Side-chain swaps in a minibinder against a DUF2442 domain protein

The starting design was an 88-residue helical minibinder set against a DUF2442 domain-containing protein from Synechococcaceae, and it lay mostly across the target's loops. Every structure and binding effect described here was computed, not measured.

Target: MPLQLTALHLLEGTQIQVMFNDGRCAAVDLAPLLNGPVFRELQHPDAFRGCRLDPDLGTVVWPNGADLAPEAIYFQAFRDDPSLTQLFERWGYLPAGSTSATQR

Starting binder: NNMTEKEVEKGLEKLEEFVTKAHKKFELNSGDVQLVIKEDLPGVSDENRKKVVKKFIKFIFAGPEFRPKTLKKGLKLLKKLVREALKN

At the start of the binder's second helix, S30, G31 and D32 hydrogen-bonded to target D67, G65 and V38, respectively. From its third helix, K54 reached target D54 and D56, and F61 lay over the target's D67 to P70 stretch. Binder F26, P64 and R67 gathered around target W91 to Y93. Swapped positions below always belong to the binder.

Round one swapped E to K at position 65, a loop residue that only grazed target R90 and W91. The swap was a probable impairment. The lysine formed a salt bridge with target E71, and binder F66 met target W91, so the contacts alone did not explain the drop. A positive charge near target R90 may have been unwelcome.

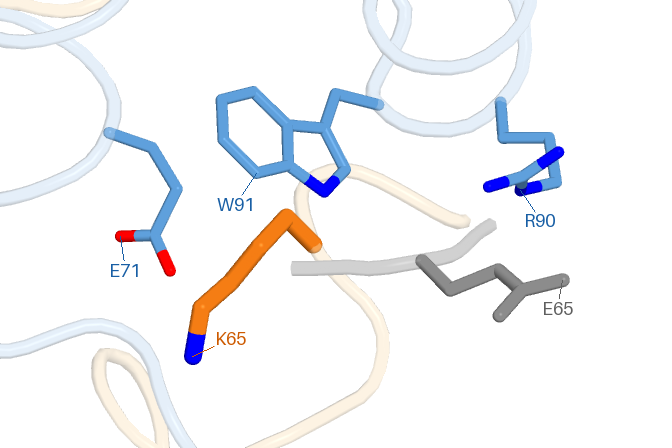
E to K at position 65 near target E71, R90 and W91, with the old side chain gray, the new one orange and target residues blue. Each close-up shows one of several predicted models, with close polar atoms joined by dashes; only those that persist from model to model count as bonds in the text.

Round two combined S to Y at position 30, K to M at position 54 and E to W at position 65. The serine had hydrogen-bonded to target D67, the lysine had paired with target D54 and D56, and the glutamate had brushed target R90 and W91. With these installed, the design was predicted to be a far inferior binder. It had no reliable placement on the target. Lost polar contacts and added bulk were both plausible causes, but no single swap could be blamed.

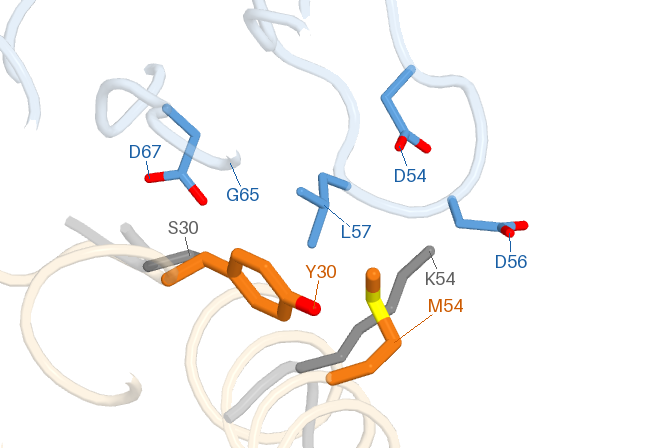
K to M at position 54 and S to Y at position 30, with target D54, D56, L57 and D67.

Round three tried F to L at position 26, whose ring rested against target G92 and Y93. The prediction marked this as affinity-reducing. Leucine kept Y93 but lost G92, suggesting that a flat ring covered this patch better than a smaller, branched side chain.

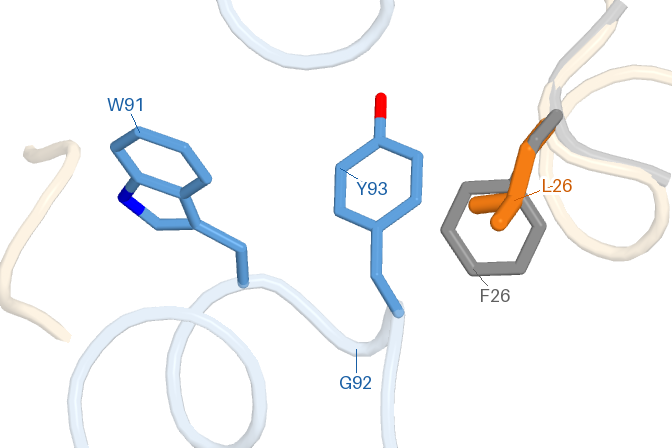
F to L at position 26, beside target W91, G92 and Y93.

Round four made T to S at position 4, P to V at position 64 and K to R at position 80. Only the proline had steady contacts, with target E71 and W91. Modelled engagement of the target strengthened, and this became the current lead. Valine touched the same residues, while the other new side chains stayed off the target. It may have let the loop settle better, though the gain belonged to the swaps as a group.

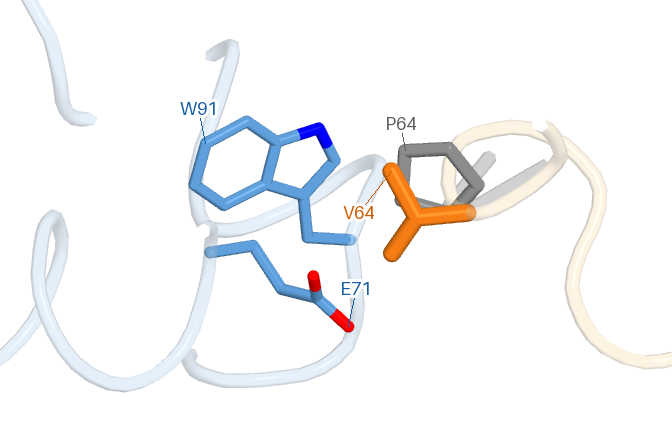
P to V at position 64, against target E71 and W91.

Round five swapped F to E at position 66, a loop residue with no lasting hold on the target. This was a probable improvement and was carried forward. The new glutamate made no steady contact either, but neighboring E65 gained a salt bridge with target R90, while binder F61 lost target T59. The benefit was presumably indirect, through the loop's shape or charge.

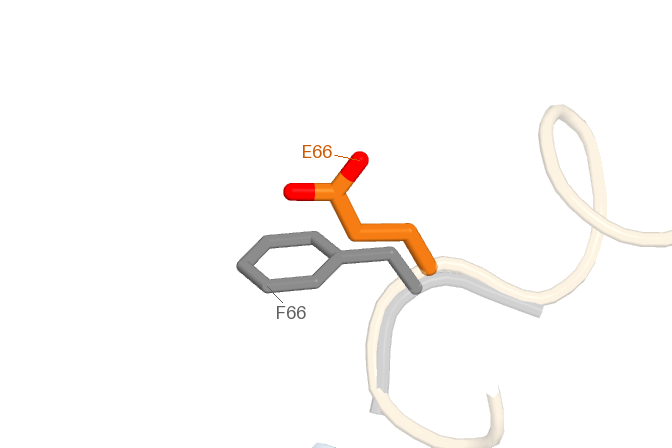
F to E at position 66, with no target residue close enough to draw.

Round six tried L to V at position 35, which leaned on target V38 from the second helix. With valine installed, the binder was expected to be weaker. The position lost steady contact with the target, and small shifts elsewhere did not compensate. Valine was probably too short to reach this hydrophobic spot.

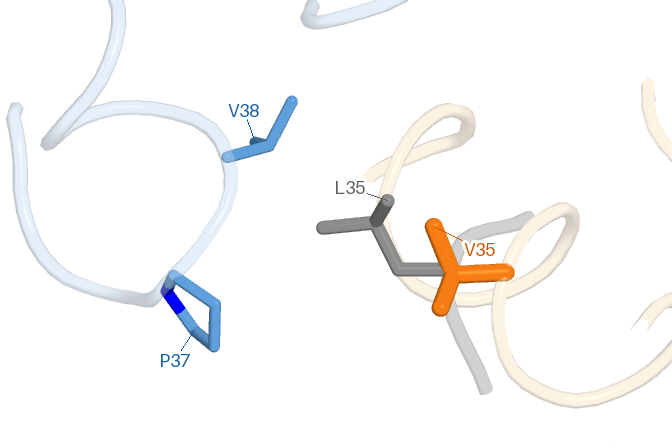
L to V at position 35, near target P37 and V38.

Round seven made E to V at position 65, where the glutamate now paired with target R90 and lay against W91. The swap was predicted to be strongly affinity-reducing. Valine only skimmed R90. Together with the earlier lysine, this suggested that the position wanted a negative charge with some reach.

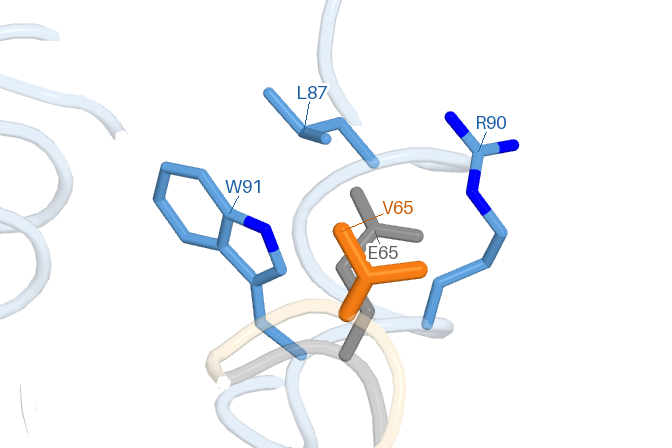
E to V at position 65, with target L87, R90 and W91.

Round eight swapped F to R at position 61, whose ring covered target D67, L68, A69 and P70. Predicted engagement intensified, making this the current lead. Arginine kept A69 and P70 and formed a salt bridge with D67, although binder N29 and K54 each gave up some packing. Its long side chain seemed to preserve useful surface contact while answering an acid that phenylalanine could only lie against.

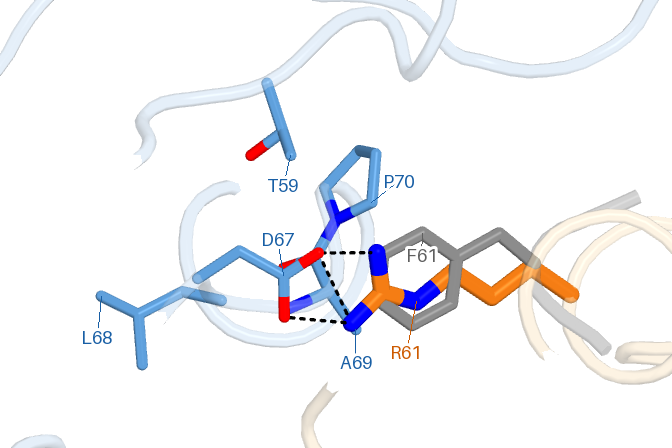
F to R at position 61, over target T59 and D67 to P70.

Round nine tried G to S at position 31, which shared a backbone hydrogen bond with target G65. The modelled result was a severe impairment. No dependable bound arrangement emerged. With the backbones so close, there was probably no room for even a small side chain.

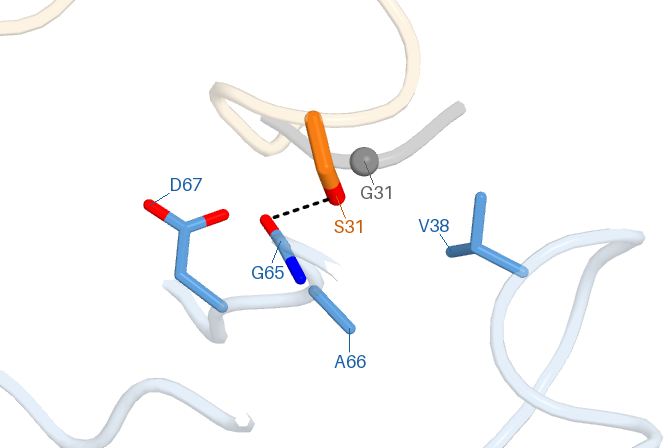
G to S at position 31, near target V38, G65, A66 and D67.

Round ten made K to F at position 58, where the current lead's lysine paired with target D56 and touched L57. This was predicted to give an inferior binder. The ring hardly met D56, and binder K54 lost its salt bridge to target D54. A hydrophobic group apparently could not replace a positive charge beside these acids.

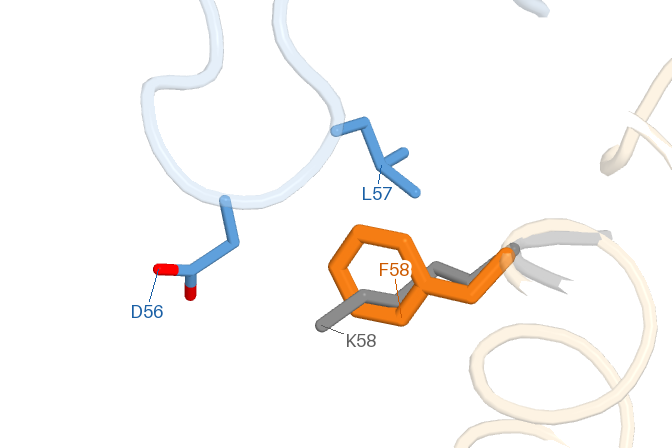
K to F at position 58, beside target D56 and L57.

Round eleven combined F to Y at position 26, E to K at position 65 and R to N at position 67. The phenylalanine had touched target G92 and Y93, the glutamate R90 and W91, and the arginine just the edge of W91. The set was computed to be strongly affinity-reducing. Tyrosine hydrogen-bonded to the target's G92 backbone and lysine to Y93, while asparagine made no steady contact. The bridge to target R90 was gone, and binder V64 left target E71 and W91. Those losses likely outweighed the new bonds, and only the lysine had been tested alone.

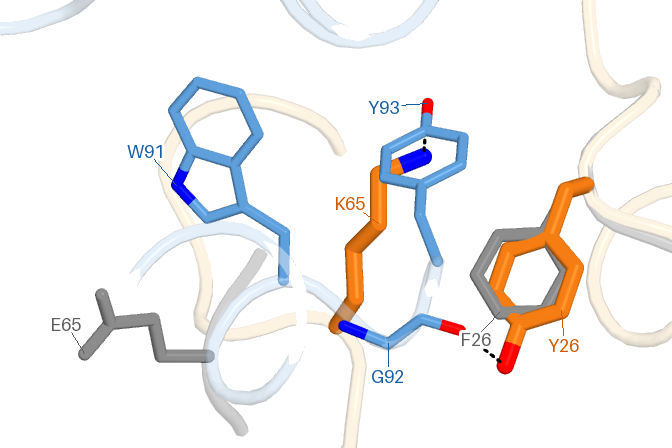
E to K at position 65 and F to Y at position 26 near target W91, G92 and Y93, with the old binder laid onto the new pose.

Round twelve swapped K to E at position 58, the partner of target D56 and L57. Predicted engagement waned sharply. Glutamate scarcely touched D56, and binder K54 lost both target D54 and L57. Repulsion from the target's acids would explain why reversing the charge cost more than removing it had.

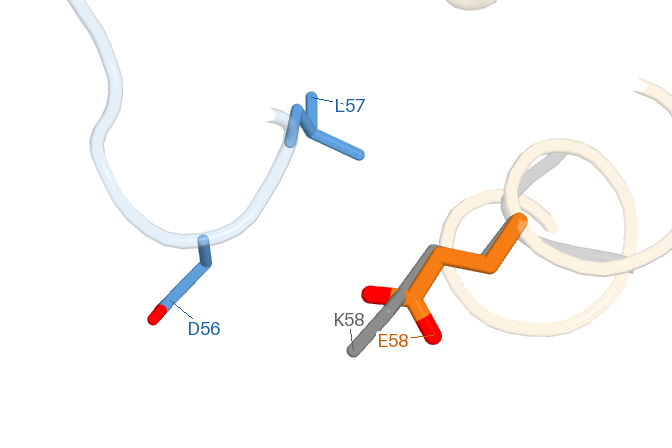
K to E at position 58, beside target D56 and L57.

Round thirteen made S to K at position 30, D to Y at position 32 and R to S at position 61. The serine and arginine had both held target D67, and the aspartate had sat along target G36 to V38, bonding to the V38 backbone. Together they were a probable heavy impairment. The binder could not be placed with confidence. Several polar anchors changed at once, so their individual costs were unknown.

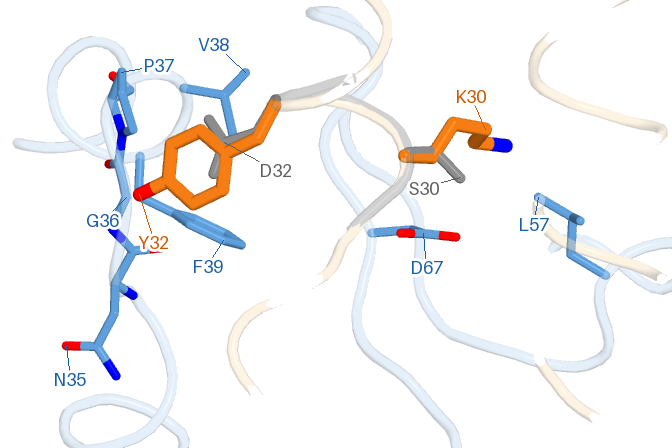
D to Y at position 32 and S to K at position 30 near target N35 to F39 and D67, with the variant laid onto the earlier design's pose.

Round fourteen combined E to I at position 27, K to I at position 54 and V to L at position 64. The old residues had met target N35, the D54, D56 and L57 patch, and E71 and W91, respectively. With these installed, the binder was predicted to be much weaker. I27 now lay against target A69, E71, W91 and Y93, I54 kept only target L57, and L64 kept valine's partners. Binder G31 lost its backbone bond to target G65. The binder seemed to have shifted, trading polar anchors for hydrophobic contact, though no one swap was isolated.

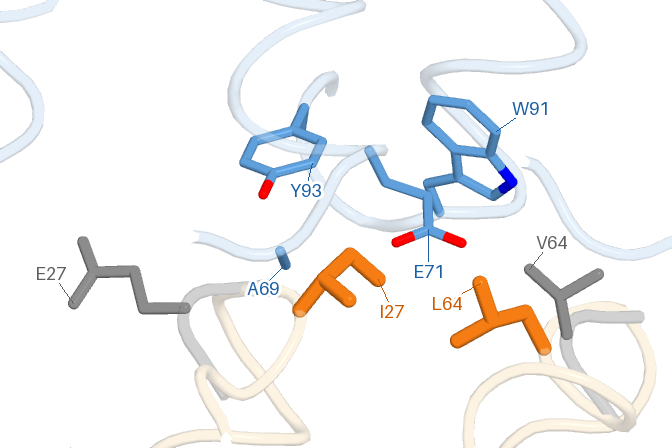
E to I at position 27 and V to L at position 64 near target A69, E71, W91 and Y93, with the old binder laid onto the new pose.

Round fifteen tried N to W at position 29, a loop residue in light contact with target N35, V38, F39, A66 and D67. The prediction was a large loss of affinity. No credible docked structure remained. Tryptophan probably overfilled this enclosed spot, right beside the hydrogen bonds of binder S30 and G31.

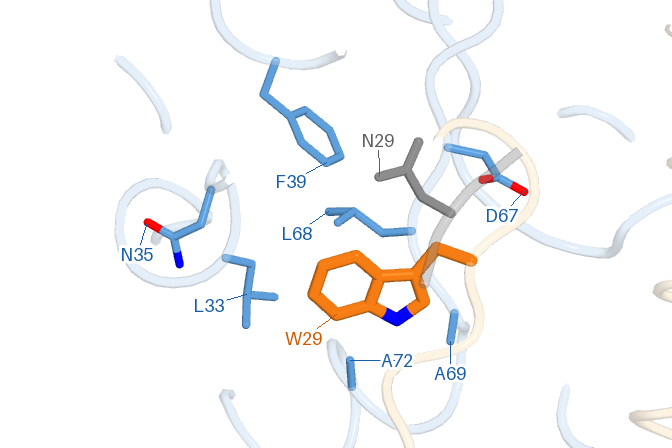
N to W at position 29, among target N35, F39, D67, L68 and A69.

Round sixteen swapped R to H at position 61, which bridged to target D67 and rested on A69 and P70. Modelled engagement weakened. Histidine kept A69 and P70 but lost the salt bridge, as might be expected of a shorter, mostly neutral side chain.

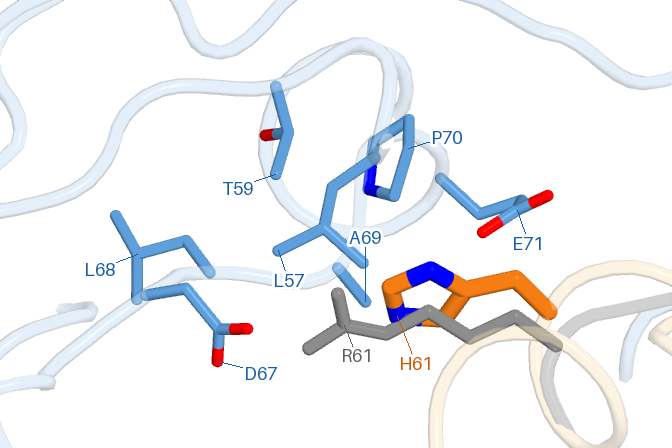
R to H at position 61, with target T59 and D67 to E71.

Round seventeen made R to A at position 61, the same partner of target D67, A69 and P70. This was a probable major impairment. The binding mode became uncertain. Alanine offered neither the charge nor the surface coverage that the rings had retained, which likely explained its larger cost.

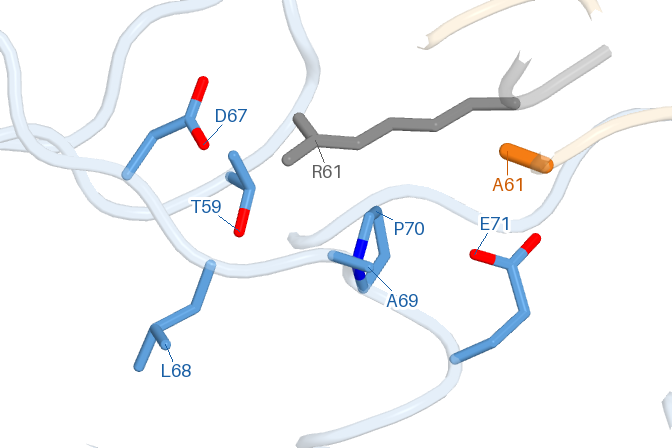
R to A at position 61, with target T59 and D67 to E71.

Round eighteen tried R to K at position 61, again facing target D67, A69 and P70. With lysine installed, the design was expected to bind far less well. It too had no trustworthy placement, so positive charge alone was evidently insufficient. Arginine, phenylalanine and histidine all carry a flat group, and that shape may have mattered on this surface.

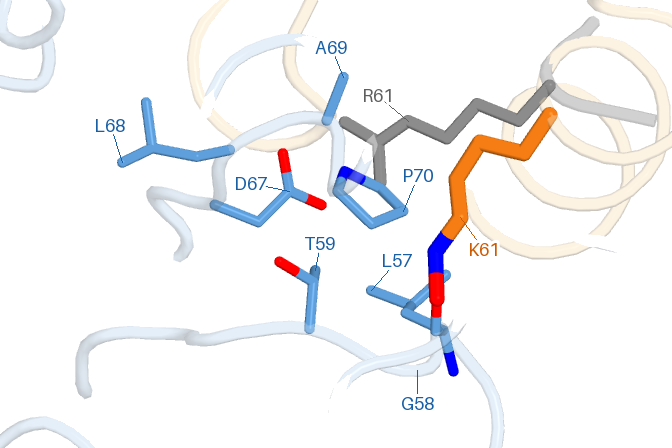
R to K at position 61, with target L57, T59 and D67 to P70.

Round nineteen swapped E to D at position 27, which touched target N35. The change was predicted to reduce affinity. Aspartate gained a hydrogen bond to N35, but binder K54 lost its salt bridge with target D54. The shorter side chain may have pulled the binder slightly out of position, though the contacts did not settle this.

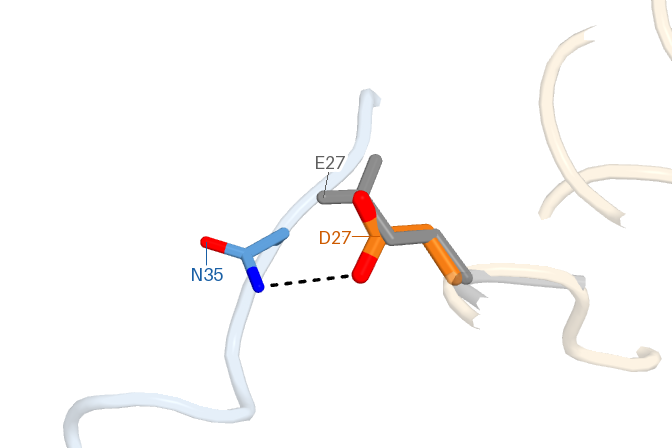
E to D at position 27, beside target N35.

The best design overall was the one from round eight, predicted to bind far better than the start and with a confidently modelled interface. It carried T to S at position 4, F to R at position 61, P to V at position 64, F to E at position 66 and K to R at position 80.

Final binder: NNMSEKEVEKGLEKLEEFVTKAHKKFELNSGDVQLVIKEDLPGVSDENRKKVVKKFIKFIRAGVEERPKTLKKGLKLLKRLVREALKN

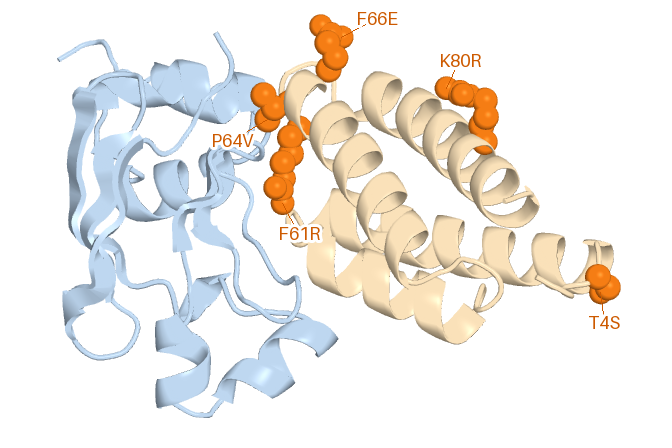
The final complex, with the target pale blue, the binder pale orange and the side chains that differ from the start as orange spheres.

For this target, the predictions favored a close-fitting polar center. That meant glycine at binder position 31 against the target's G65 backbone, a modest side chain at 29, and S30 and D32 left in place, although those last two were only changed in combinations. They favored arginine specifically at 61, to pair with target D67 while covering A69 and P70. Lysine at 58, and probably at 54, suited the acidic patch at target D54 and D56, and glutamate at 65 suited target R90, apparently helped by glutamate at 66.

Around that center, the predictions preferred phenylalanine at 26 on target G92 and Y93, glutamate over aspartate at 27, and leucine at 35 to reach target V38. Valine at 64, against target W91, came with a favorable group of swaps. The things to avoid were added bulk at 29 or 31, shortened hydrophobic contacts, and removed or reversed charges at the salt bridges. A new hydrogen bond or salt bridge did not by itself mean better predicted binding, especially when an existing anchor was lost.